The starting design is a nanobody directed at a DUF4242 domain-containing protein from Pseudomonadota. Nothing here is assayed: all structures and effects on binding are a model's predictions.

Target sequence: MKTAFHPLRTLAVAALCALTLSGTALARDIGDTTSTNHRYVIQRSFPKGALDGLDAATKAKVNQTNARFGVKWLMSFANGDKTKTFCVYEGPTEAAIREAAKANHLPVDSITEVPVTLDAH

Starting nanobody: QVQLQESGGGLVQAGDSLRLSCAASGRITSSNPMGWFRQAPGKEREFVAASGDKAYYADSVKGRFTISRNNAKNTVYLQMNSLKPEDTAVYYCVAGKEKYSWDAFFNEENLYWGQGTQVTVSS

Structure prediction before any mutation:
């Protein structure tokens, strides 16, 4: 009884480790999708006034939709009247960036992969 | 088939108010966001206001214009107060093609368009 429980508990720990490996593999697969993303700049043209109401709730919806495609919005720059934007994104592929934009109803003028960082330092 | 019928346009003086209405028919329901764009002579169309999950306004009209909606009548309204000559334009009613697409106003291709109603504000 005691000896059978200890070896079986050891085997159960090994089986639990196998289940843990399965769970770890699932978690790692989910996490790795975002960690291997490429960087893009997306140029967009908007109707004048359309971005004036952009708020935290709207940004949260954009981020939530982007996440379904493994896409992450990092930051954007806009001209003075907010009719042209230059958006910095991460994603697994250009196709994923386009699908996320379609799901968010966002316009796309161009998408450029920008893997090299240059700064003032 | 989708129809958007605007009404309430006209000629007014600066400082006056107008109320625009737009009745939607066809497959447009309370789940489709509705709103307004405008186009002044020689200018590109611009966003004015939308009624989606909440009200959205262009900065040029905030505090002066109020959008509201009667879902039972499938009708959106634009109350325009403190009108300025710069508000002179054709006002277009719009509706999102997809249900729950409150973000459709980012891209004009995602919208159904009315025929427009003229608003003229004299100085």

Numbering runs sequentially along each chain, without an antibody scheme. The binder's framework residues F37, E46 and F47 lie along the target loop from P47 to A50. In CDR2, binder D53 and K54 form salt bridges with target K61 and D55, respectively. In CDR3, binder F106 nestles among target F46, A50, L51, T58 and L106, while binder E98, D103 and N110 gather around target H105.

## Step 1: E98D, F106A, N110S

The predicted interaction between the target and the E98D, F106A, N110S variant suffers badly. These CDR3 mutations shorten a hydrogen-bond partner and a packing partner of target H105 and remove the ring from the hydrophobic patch. Lost packing is a plausible cause, but the variant cannot be placed reliably, so its contacts are unknown. The starting sequence remains the working design.

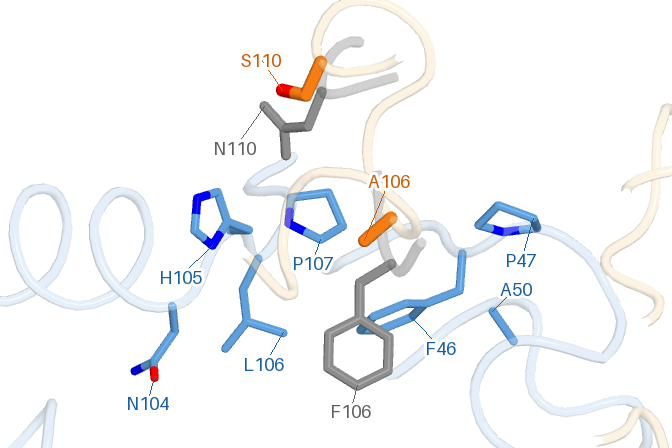
F106A and N110S are overlaid on the earlier pose near target F46, H105 and L106, with old side chains gray, new ones orange and target residues blue. Here and below, any dashes link polar atoms that lie close in one sampled model; the description keeps to bonds found in a majority of the models.

## Step 2: D53G, D59E

With D53G and D59E in CDR2, predicted binding worsens sharply. Glycine cannot keep the salt bridge to target K61, and glutamate lengthens an acid already close to the like-charged target D52. No dependable pose emerges to show which matters, and both are dropped.

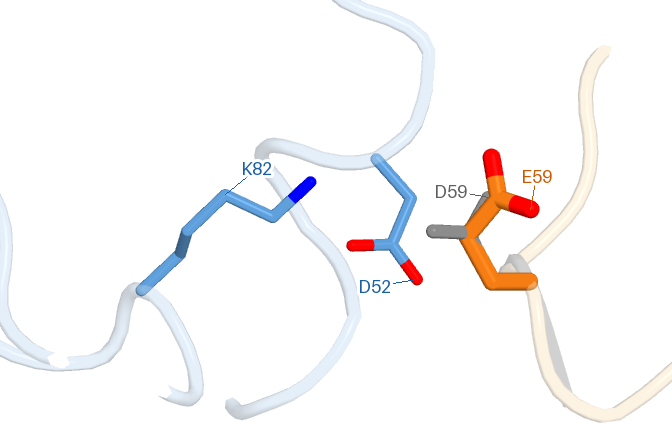
D59E is overlaid on the earlier pose beside target D52 and K82.

## Step 3: D53W, E108Q

D53W with E108Q yields a binder expected to grip far less firmly than the working design. A bulky ring replaces the acid paired with target K61, and the CDR3 residue resting on target P47 loses its charge. With the pose uncertain, neither can be blamed individually, and the pair is set aside.

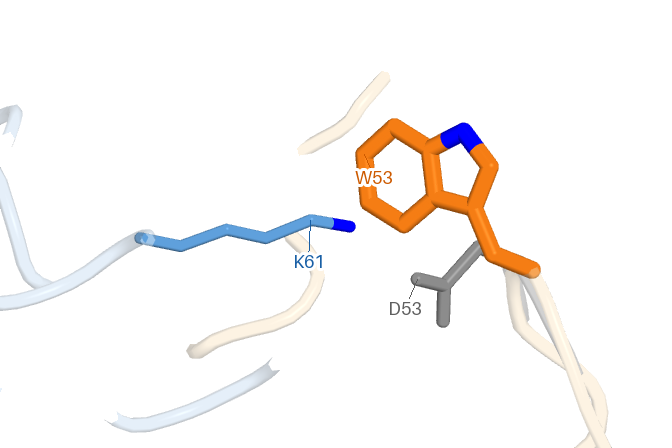
D53W is overlaid on the earlier pose beside target K61.

## Step 4: K54L, Y56I

The K54L, Y56I variant's modelled engagement fades severely. In CDR2, leucine cannot replace lysine's salt bridge with target D55, and isoleucine removes a ring that grazes target G53 and T58. The charge pair may matter, but there is no trustworthy pose to check. Neither mutation is kept.

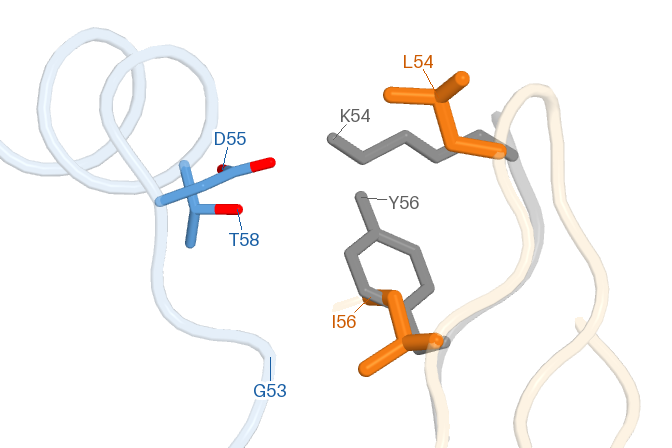
Y56I and K54L are overlaid on the earlier pose near target G53, D55 and T58.

## Step 5: Y56F, D59R

The sequence containing Y56F and D59R is predicted to bind much more loosely. Binder F56 settles against target G53, while binder R59 keeps the backbone hydrogen bond to target D52 and turns repulsion into a salt bridge. However, the arginine also approaches the positive target K82, the pose shifts, and binder D53 loses target K61. Fixing one charge clash may simply create another, and the pair is rejected.

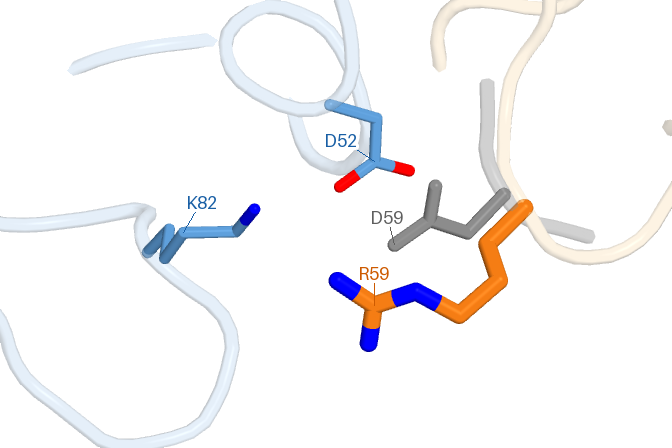
D59R is shown with target D52 and K82.

## Step 6: A58V, F105H

Introducing A58V and F105H gives far looser computed binding. Binder A58 in CDR2 only brushes target G49 and D52, as binder F105 in CDR3 does target P47 and A50. Such light contacts do not explain the loss, and the variant has no clear placement. The working design stands.

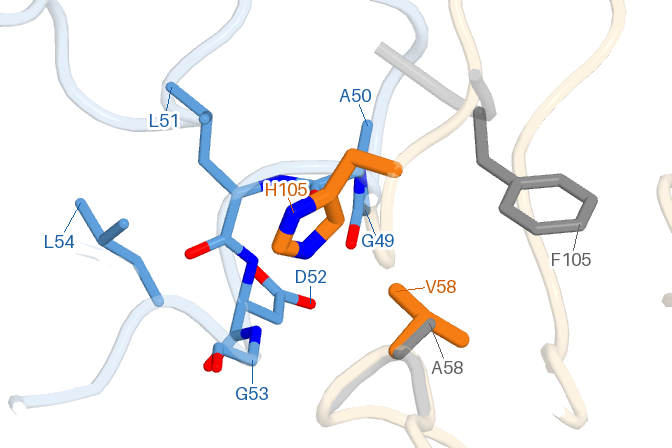
F105H and A58V are overlaid on the earlier pose along target G49 to L54.

## Step 7: A58H, D103Y

The modelled interaction with the A58H, D103Y variant suffers heavily. Both positions gain rings, one replacing a methyl near target G49 and the other an acid hydrogen-bonded to target H105. Crowding is possible, though the pose is too uncertain to confirm it. Both are discarded.

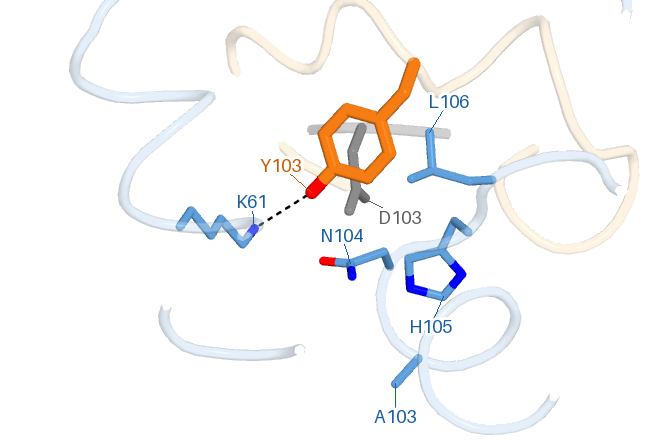
D103Y is shown with target K61 and A103 to L106.

## Step 8: D103H, F106E

With D103H and F106E, predicted binding worsens greatly. The first alters a hydrogen-bond partner of target H105, and the second puts a carboxylate where phenylalanine meets target F46, L51 and L106. Burying charge is usually costly, which could explain why no reliable pose is found. Neither carries forward.

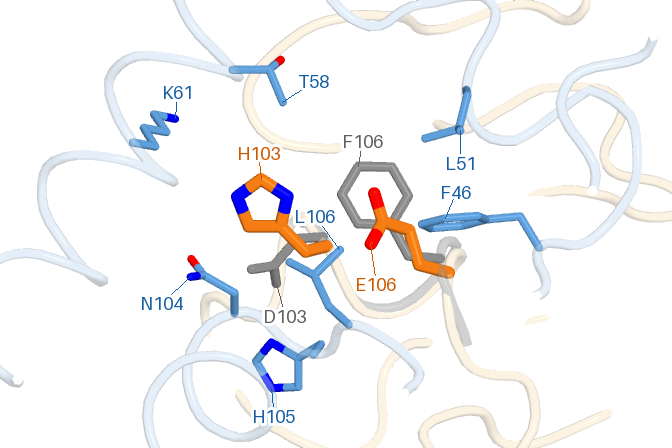
F106E and D103H are overlaid on the earlier pose near target F46, L51, H105 and L106.

## Step 9: K54P, D103R, F106Y

K54P, D103R and F106Y yield a binder predicted to grip much less firmly. Proline removes the partner of target D55, arginine reverses the charge beside target H105, and tyrosine adds a hydroxyl to the ring in the hydrophobic patch. Any could hurt, and the pose is unresolved. The working design is unchanged.

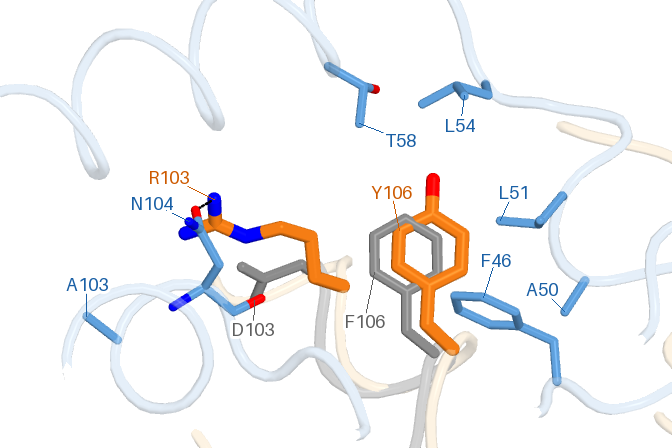
F106Y and D103R are shown with target F46, L51, T58 and N104.

## Step 10: D53Y, Y56E

The D53Y, Y56E variant's engagement is expected to fade steeply. Target K61 loses its acidic partner, and a new acid replaces the ring skimming target G53 and T58. Repulsion from nearby target D55 is conceivable, but no credible pose supports it. The pair is dropped.

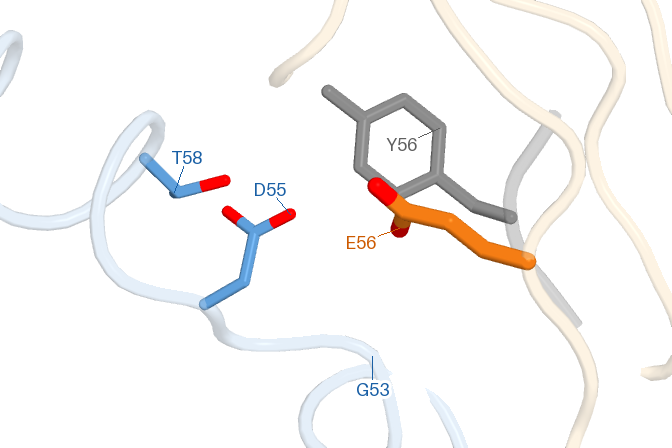
Y56E is shown with target G53, D55 and T58.

## Step 11: S101Y, F106A

The sequence containing S101Y and F106A is computed to bind far more loosely. Binder S101, at the edge of target H105, gains a ring while position 106 loses its own. The added bulk apparently cannot make up for the vacated hydrophobic patch. The variant has no settled placement and is not retained.

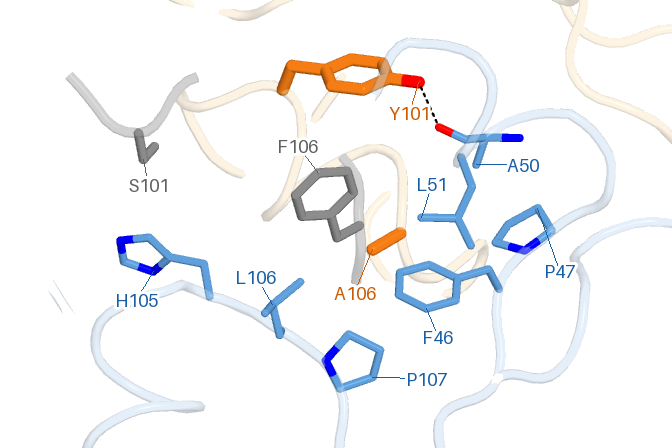
F106A and S101Y are shown with target F46, L51, H105 and L106.

## Step 12: A58R, W102T

Introducing A58R and W102T gives much looser predicted binding. A long cation replaces the methyl near target G49 and D52, and CDR3 loses a tryptophan that only just reaches target K61. These slight contacts leave the result unexplained, and the new pose is unreliable. Neither is adopted.

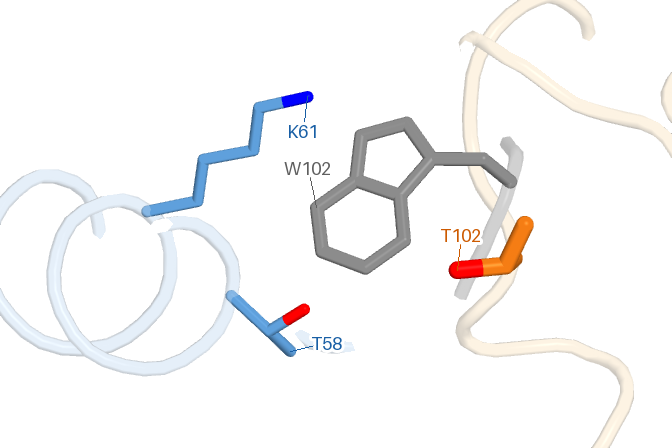
W102T is overlaid on the earlier pose near target T58 and K61.

## Step 13: D53N, A58P, F106V

The computed interaction with the D53N, A58P, F106V variant suffers greatly. Asparagine neutralizes the partner of target K61, proline constrains the CDR2 backbone near target G49, and valine may be too short to span the hydrophobic patch. No firm pose separates these effects, and all are discarded.

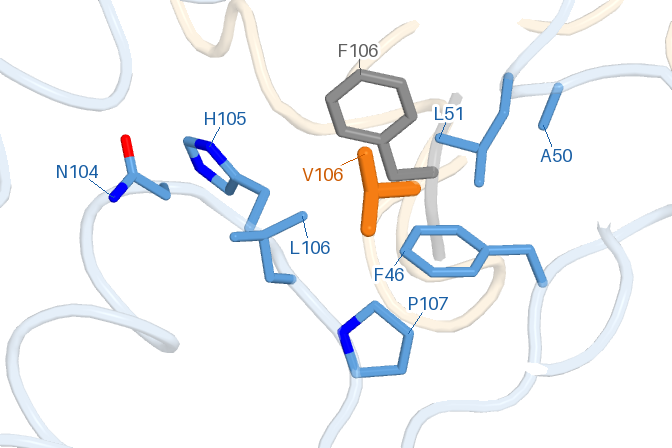
F106V is overlaid on the earlier pose among target F46, A50, L51 and L106.

## Step 14: Y56K, F106A

With Y56K and F106A, modelled binding worsens drastically. Lysine replaces the ring near target G53 and T58, and the variant cannot be positioned with confidence. F106A now accompanies large losses with different partners, which implicates the missing phenyl ring without isolating it. The working design stays.

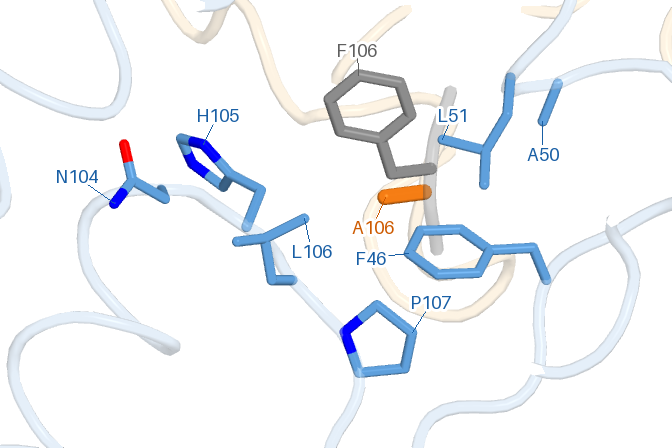
F106A is overlaid on the earlier pose among target F46, A50, L51 and L106.

## Step 15: S101G, F106M

S101G with F106M yields a binder predicted to grip about as firmly as the working design. Glycine gives up a faint contact with target H105. Methionine still lies against target F46, L51 and L106, though no longer A50 or T58, and binder W102 gains contact with target L54. This suggests that the patch accepts a long nonpolar side chain without a ring. Lacking a clear gain, the pair is not kept.

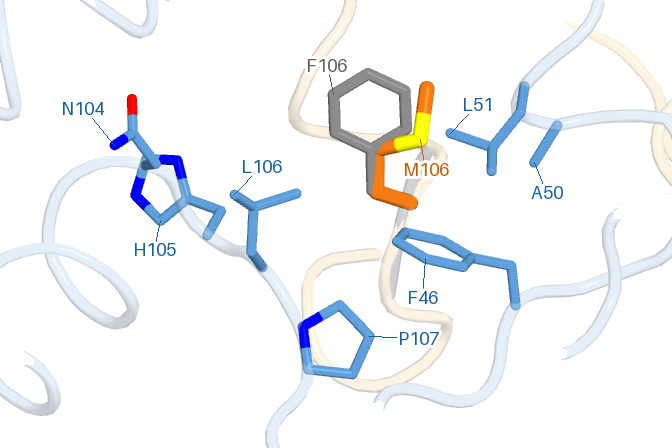
F106M is shown among target F46, A50, L51 and L106.

## Step 16: D53W, G96A, D103L

The D53W, G96A, D103L variant's predicted engagement intensifies. Binder W53 trades the salt bridge for packing against target A57 and K61, whose long aliphatic stem can accommodate a ring. Binder L103 leaves target H105 for T58, while binder A96 in CDR3 makes no lasting target contact.

The pose shifts, bringing binder Y56 against target T58 and binder F105 against target A50. Binder N110 switches from packing against target H105 to hydrogen-bonding with its backbone. Broader nonpolar coverage of the target's helical surface plausibly explains the gain. D53W also appears in the large loss of step 3, so the credit belongs to the combination, which becomes the working design.

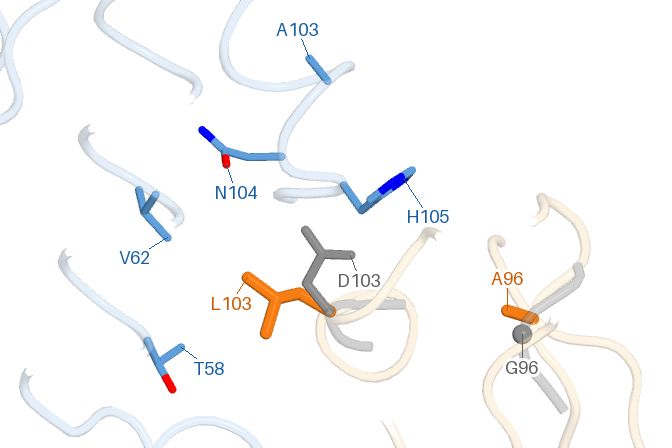
D103L and G96A are shown with target T58, V62 and H105.

## Step 17: E108L, N110L

The sequence adding E108L and N110L is predicted to bind more tightly than the new working design. In CDR3, binder L108 rests on target P47, which the glutamate only grazes in the shifted pose. Binder L110 exchanges the backbone hydrogen bond for packing against target H105, and binder K62 loses its hydrogen bond to the backbone of target D52. Leucine's fit against the proline and histidine rings appears to outweigh those losses. Both mutations carry forward.

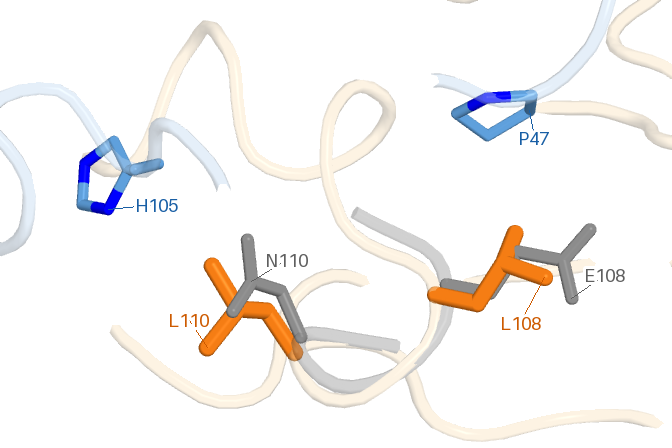
N110L and E108L are shown with target P47 and H105.

## Step 18: Y57L, F106H

Introducing Y57L and F106H gives far looser modelled binding. In CDR2, binder L57 still brushes target D52 but no longer G53. Binder H106 keeps contact with target F46, A50 and L106 and hydrogen-bonds to the A50 backbone, but loses target L51. Binder Y56 also loses a hydrogen bond to target T58, and binder F105 its packing with target A50. A polar ring seems a poor match for this patch even with a new hydrogen bond, though Y57L may contribute. Neither is kept.

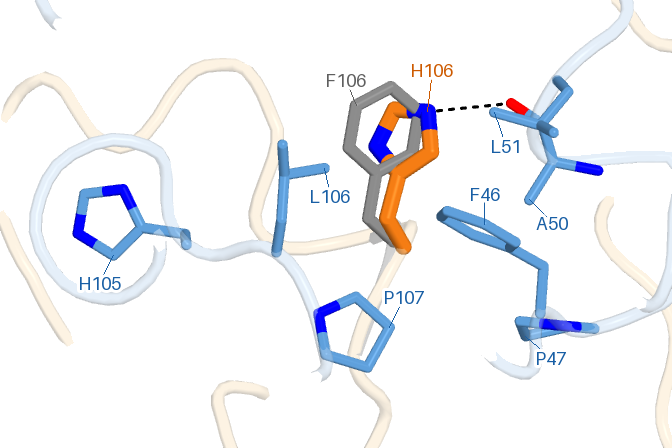
F106H is shown among target F46, A50, L51 and L106.

## The resulting design

The best design overall comes from step 17 and carries D53W, G96A, D103L, E108L and N110L. It is predicted to bind far better than the start, with a confidently modelled interface.

Final sequence: QVQLQESGGGLVQAGDSLRLSCAASGRITSSNPMGWFRQAPGKEREFVAASGWKAYYADSVKGRFTISRNNAKNTVYLQMNSLKPEDTAVYYCVAAKEKYSWLAFFNLELLYWGQGTQVTVSS

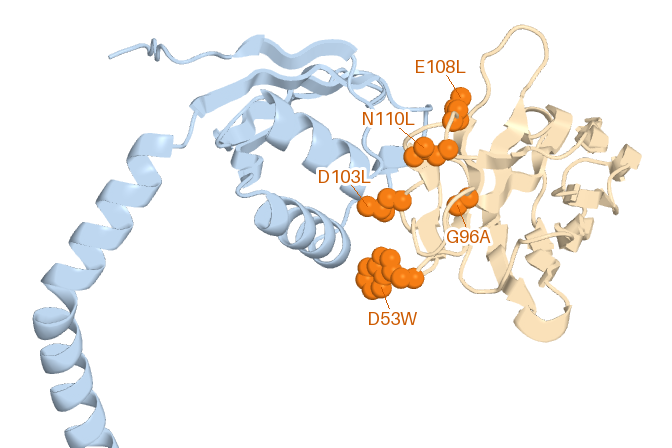
The whole final complex is shown with the target pale blue, the binder pale orange and the side chains that differ from the start as orange spheres.

## What the target wants

The predictions favor a sizeable nonpolar side chain at binder position 106, against target F46, L51 and L106. Phenylalanine serves, and methionine appears tolerated. Around it they favor more hydrophobic contact: tryptophan at binder 53 against target A57 and K61, and leucines at binder 103, 108 and 110 against target T58, P47 and H105. Every step changes several residues, so these preferences are inferred from combinations, and the contribution of G96A is unknown.

The favored interface also retains the framework contacts, including binder F47's backbone hydrogen bond to target K48. It keeps a positive residue at binder 54 facing target D55, tyrosine at binder 56 against target T58, a small residue at binder 58 beside target G49, and phenylalanine at binder 105 on target A50.

The predictions argue against short, polar or charged residues at binder 106, against bulk or proline at binder 58, and against pairing a cation with target D52 without allowing for neighboring target K82.